Client: The target is a bacterial transcriptional regulator of the HxlR family, with this sequence: MRGKDGTFTEPGHRLVTDHSHQSRGDLFDPACPTRQLLDRLGGKWTSMAVKVLGDEHPGEVRFAELKRRMPGISQKMLAQTLRSLERDSLVDRRVEPTSPPKVHYRLTELGESLTEPIAALRDWAERHMARIDAAGQAWDAVRQGSEPRADA

The starting design is a 92-residue minibinder: GFTYEQRESLEDFLEEMQYNLDDGDYLKMYEITIEFMEAFHDFPMAQKMISKILDKVISAYENGEDGKEEIEELLREMLKYILEQYEIAAAQ

Modelled complex:
Amino acid sequence: MRGKDGTFTEPGHRLVTDHSHQSRGDLFDPACPTRQLLDRLGGKWTSMAVKVLGDEHPGEVRFAELKRRMPGISQKMLAQTLRSLERDSLVDRRVEPTSPPKVHYRLTELGESLTEPIAALRDWAERHMARIDAAGQAWDAVRQGSEPRADA
Amino acid sequence: GFTYEQRESLEDFLEEMQYNLDDGDYLKMYEITIEFMEAFHDFPMAQKMISKILDKVISAYENGEDGKEEIEELLREMLKYILEQYEIAAAQ
């Protein structure tokens, strides 16, 4: 079953298709896999964690090193990000039984498979975001300049 | 001051405590806290902060109360102390 996007064969696209999905996995169905994935990756910390862990895969990364390589993340936010990834089976957490214990993280095979899609999105953003930002700034400047505010 | 490894160990402590706090596993938090008190027995300020965390873990467990907010506050205090130790080490 494939044509997930754009299938508008009515009669209620959930009713027709779903055995693992199912709903026609298109952008009009909130349960579609693409939307669910984008919701999980929409937090910037998730994609950064996957990148950092992917750079070291199949090796492990200690919690403190992850934090250092993700500037601006708080301790609690990193812990929550990693826990969400563990819950979704994208990351393995291992407690090394030293005294005191050490905590390590590694991408699972499924989590490693996300590194390529994330890299593609990063590469696109690196090529185009300056242009997008400039267009938005120009749009904002025209609106500010086209009608003086009556702040007087 | 703390070695690099000791500072990383305290960050592991914070991660493990948050992990088990989110699971509501106060017995595990107690065990972790005891291990870290033993590991940092030579550091009076760290001992004092870990002991405060231990007291809260015991109190929440015994009273059947949700101590999450108070324990998270203590974990934040420990983090601030750890970051200060990194700054001191970097200045040397």

How does it sit on the target?

Consultant: Every structure and binding outcome here is computed from modelled complexes, not measured. The binder's helix 1 lays acidic side chains along a basic surface. Its E5, E8 and D12 form salt bridges with target R62, its E15 with R93, and its D23 with R83. Helix 2 rests against the target's loop prolines P100 and P101, while helix 4 reaches target K76.

Client: What are E8D and S9E together likely to do to binding?

Consultant: Likely diminish it greatly compared with the parent, meaning the best design so far. In helix 1, binder E8 pairs with target R62 and R68 and lies against A64, while binder S9 only grazes target R62 and P100. The variant has no reliable pose, so its contacts are unknown, and neither edit can be blamed alone.

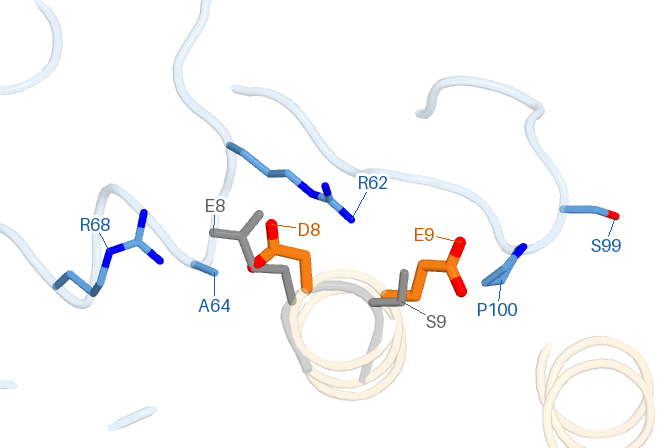
E8D and S9E overlaid on the parent's pose near target R62, A64, R68 and P100, with old side chains gray, new ones orange and target residues blue. These views use one predicted model apiece and draw its polar contacts as dashes; only those that persist from model to model count as bonds in the text.

Client: Does the E16K variant weaken or strengthen the association with the target?

Consultant: It is predicted to weaken it sharply. Binder E16, in helix 1, rests against target V103, and with lysine the complex cannot be placed with confidence. There is no salt bridge to lose here, but a positive charge may be unwelcome so near target R93 and K102.

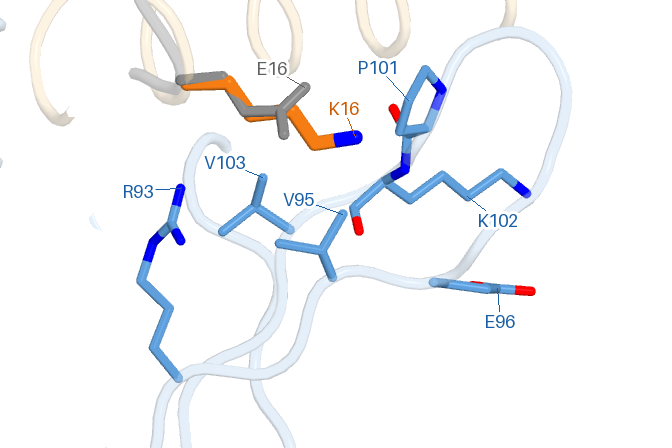
E16K overlaid on the parent's pose near target R93, V95, K102 and V103.

Client: Tell me what E72V does to affinity for the target.

Consultant: It leaves predicted affinity about unchanged, and the parent stays. Binder E72, in helix 4, forms a salt bridge with target K76, whereas valine makes no lasting contact. That pairing seems to contribute little, as is common when water competes for the charges.

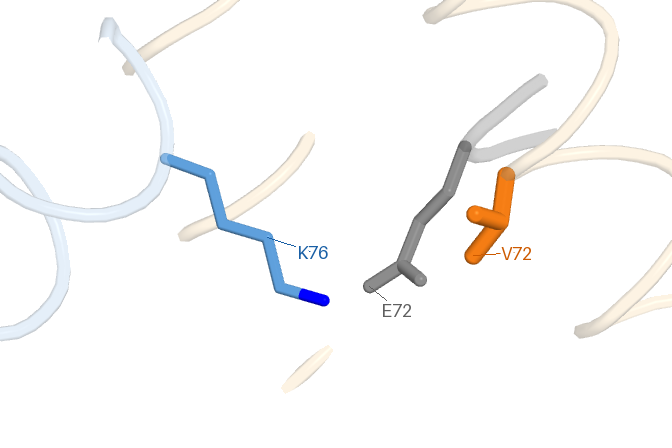
E72V beside target K76.

Client: What would you expect if E16R were applied to the binder?

Consultant: Expect much weaker binding, likely. The parent's contact with target V103 gives way to an uncertain pose. Arginine and lysine both fare badly, which supports charge repulsion as the cause, although their greater length could also matter.

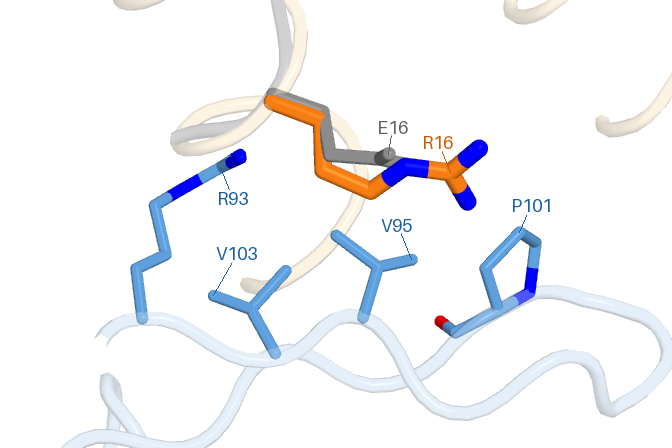
E16R overlaid on the parent's pose near target R93, V95, P101 and V103.

Client: Tag the E15L variant as better, worse or a tie.

Consultant: Worse, by prediction. Binder E15, midway along helix 1, lies against target F63 and V103, pairs with R93 and hydrogen-bonds to Y105. Leucine could offer nonpolar packing but neither polar interaction. That probably explains the loss, though the variant's pose is too uncertain to confirm it.

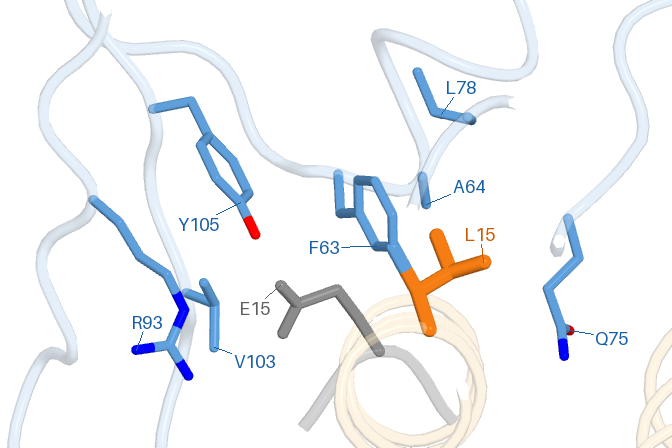
E15L among target F63, R93, V103 and Y105.

Client: Do D23T and F36Q together cost us anything in binding?

Consultant: Yes, a great deal of predicted binding is lost. Binder D23 in helix 1 pairs with target R83, and binder F36 in helix 2 covers target P100 and P101. Threonine removes the charge, and glutamine removes an aromatic face of the kind that suits proline rings. No dependable pose emerges, and either edit or both could be responsible.

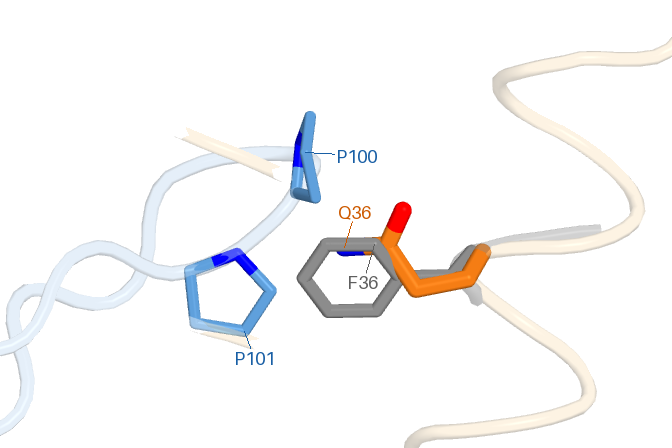
F36Q overlaid on the parent's pose beside target P100 and P101.

Client: What's S9K likely to do to binding?

Consultant: Likely diminish it severely. The binder's small serine only brushes target R62 and P100, and the lysine variant has no clear placement. Both designs that enlarge this position fare badly despite opposite charges, so space may be tight, though S9E is not seen alone. Lysine might also repel target R62.

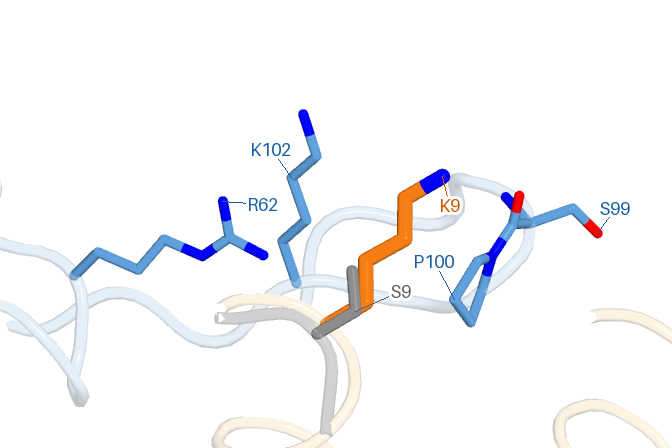
S9K overlaid on the parent's pose near target R62, S99, P100 and K102.

Client: Does E35F weaken or strengthen the association?

Consultant: It weakens it in the prediction. Binder E35, in helix 2, touches target P101, and where the phenylalanine would settle is unclear. A ring might seem a good partner for proline, so the contacts don't explain this result.

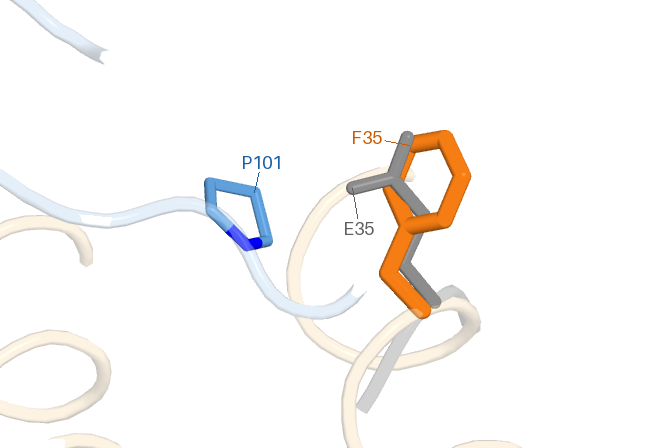
E35F beside target P101.

Client: Tell me what Y19M does to affinity.

Consultant: It lowers predicted affinity by a wide margin. Binder Y19, in helix 1, lies against target E86 and R93, hydrogen-bonds to E86, and has a backbone-mediated hydrogen bond with R83. The methionine variant gives no trustworthy pose. It lacks both the broad ring and the hydroxyl, and either may be needed on this polar patch.

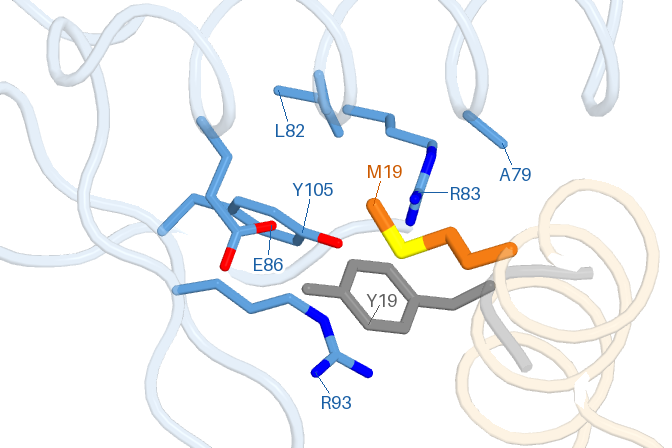
Y19M among target R83, E86, R93 and Y105.

Client: What would you expect from D12S?

Consultant: Expect far weaker binding. Binder D12, in helix 1, forms a salt bridge with target R62 and nestles against K102 and V103. Serine's contacts cannot be assigned, but it is shorter and neutral, so it presumably gives up the attraction to the arginine.

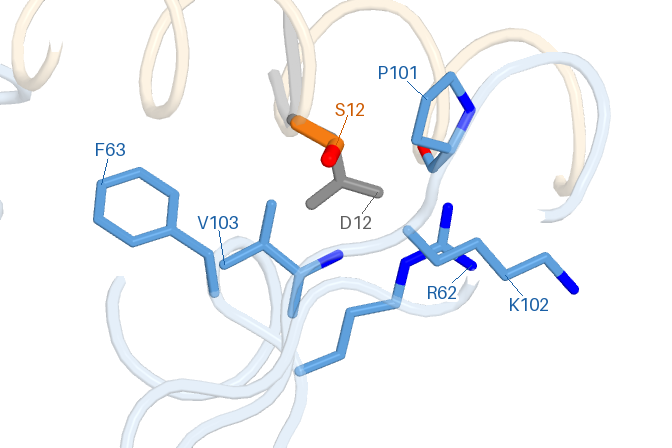
D12S overlaid on the parent's pose near target R62, F63, K102 and V103.

Client: How would you tag E15V: better, worse or tie?

Consultant: Worse, as modelled, and the pose is again uncertain. Like leucine, valine cannot replace the glutamate's bonds to target R93 and Y105. With nonpolar side chains of different sizes both falling short, the carboxylate looks like the important feature.

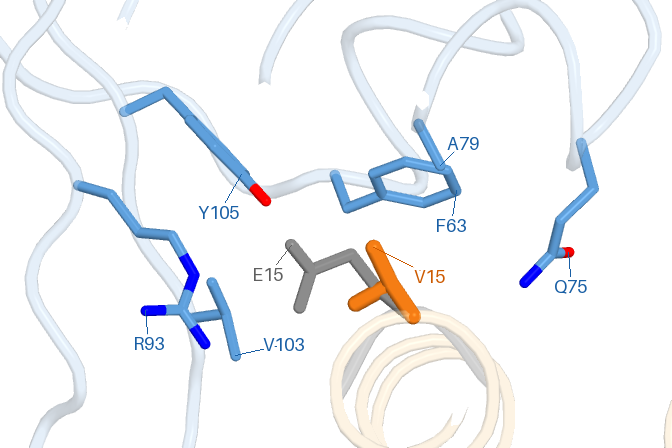
E15V among target F63, R93, V103 and Y105.

Client: Does combining E8D with L83E cost us anything in binding?

Consultant: No, it gains a great deal of predicted binding, and this design becomes the parent. Binder D8 keeps target A64 and the salt bridge to R68 but lets go of R62. Binder position 83, in helix 4, has no persistent target contact here as either leucine or glutamate. Elsewhere, binder E11 gains a salt bridge to target K67 and loses its backbone-mediated hydrogen bond with Q75. Binder D12 gains a hydrogen bond to the backbone of target V103, and binder R76 comes close to the like-charged target K76.

A small change in seating may help, as may extra negative charge near a basic target, but neither edit is isolated. Since D8 is tolerated here, S9E becomes the likelier culprit in the earlier pair.

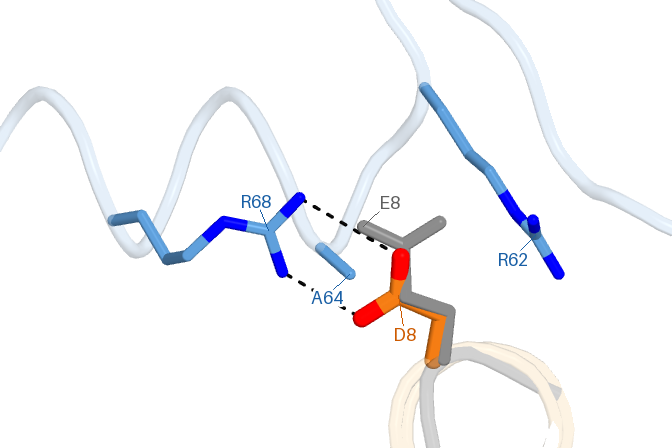
E8D beside target R62, A64 and R68.

Client: On that parent, what's L79E likely to do to binding?

Consultant: Likely enhance it greatly, and the edit is carried forward with E8D and L83E. Binder L79, in helix 4, simply leans on target Q75. Glutamate keeps that contact, touches target S74, hydrogen-bonds to the backbone of Q75 and forms a salt bridge with K67. Its carbon chain apparently preserves the packing while its carboxylate satisfies polar groups that leucine cannot. Binder E35 also picks up packing against target P100, and binder E72 against target K76.

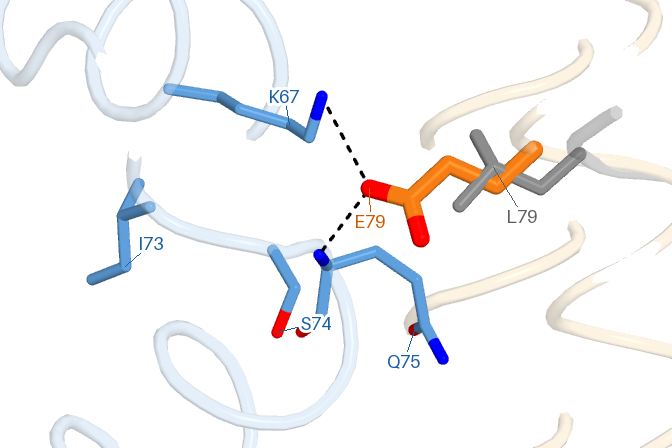
L79E among target K67, I73, S74 and Q75.

Client: Does the variant with E11D and F36Y weaken or strengthen the association?

Consultant: It is predicted to do neither, so the parent stays. In helix 1, the shorter D11 still touches target A64 but loses its packing and salt bridge with K67. Binder Y36 stays on target P100 and P101 and adds a hydrogen bond to the P101 backbone. Meanwhile, binder D12 trades its hydrogen bond to target V103 for packing, and binder E35 leaves target P100. The gains and losses may cancel, or each may be small.

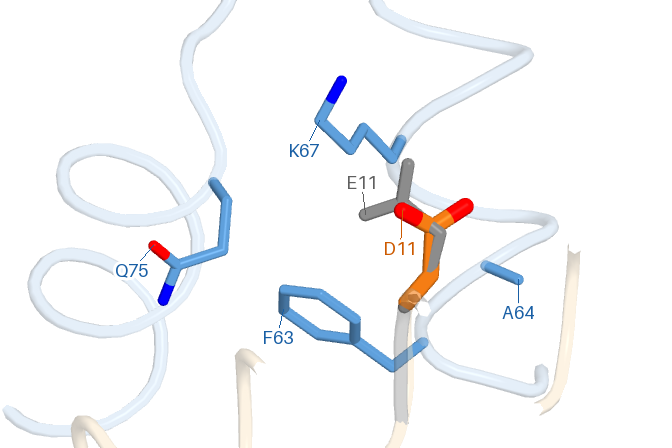
E11D near target F63, A64, K67 and Q75.

Client: Tell me what R76E does to affinity.

Consultant: It leaves computed affinity about where it is, and the edit is not kept. Binder R76, in helix 4, sits near the positive charge of target K76. Glutamate removes that proximity but finds no steady partner. Any repulsion is probably mild, perhaps because these flexible side chains can turn toward water.

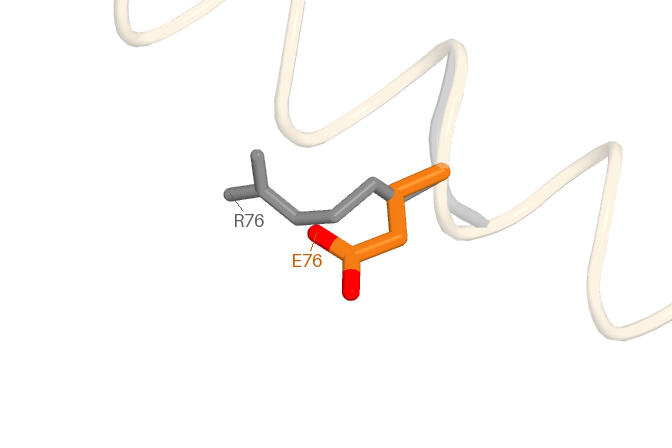
R76E on the binder, with no target residue close enough to be drawn.

Client: What would you expect if E11L were applied?

Consultant: Expect roughly unchanged binding, so the parent stands. Leucine keeps the glutamate's packing against target A64 and K67 but drops the salt bridge. Binder E35 loses touch with target P100, and binder R76 is no longer close to target K76. The charge at position 11 appears dispensable, possibly because the binder's helix 4 also supplies acidic partners for target K67.

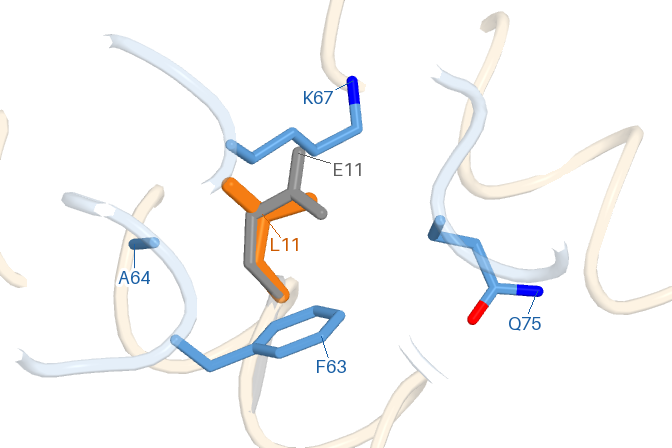
E11L near target F63, A64, K67 and Q75.

Client: Which design is best overall?

Consultant: The one carrying E8D, L79E and L83E, which is predicted to bind far better than the start. Its interface is modelled with confidence, and in it binder E83 joins E11 and E79 in pairing with target K67. Its sequence is: GFTYEQRDSLEDFLEEMQYNLDDGDYLKMYEITIEFMEAFHDFPMAQKMISKILDKVISAYENGEDGKEEIEELLREMEKYIEEQYEIAAAQ

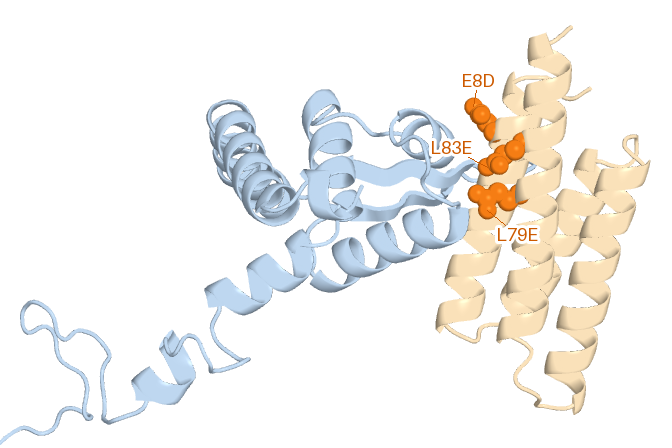
The whole final complex, with the target pale blue, the binder pale orange, and the side chains from E8D, L79E and L83E as orange spheres.

Client: So what does this target want from a binder?

Consultant: The predictions favor an acidic helix 1 along the target's basic surface. The best-supported binder positions are D12 facing target R62, E15 facing R93 and Y105, E16 beside V103, and Y19 against E86 and R93. On helix 4, they favor glutamate at position 79, reaching target K67 and the Q75 backbone. Support for binder D8, E83, D23 and an aromatic ring at 36 over the target's prolines is less direct, because it comes from paired edits.

They disfavor positive side chains at binder positions 9 and 16, nonpolar ones at 15, serine at 12, methionine at 19 and phenylalanine at 35. Binder positions 11, 72 and 76 tolerate the edits tried, so a modelled salt bridge is not always worth protecting, nor a nearby like charge always worth removing.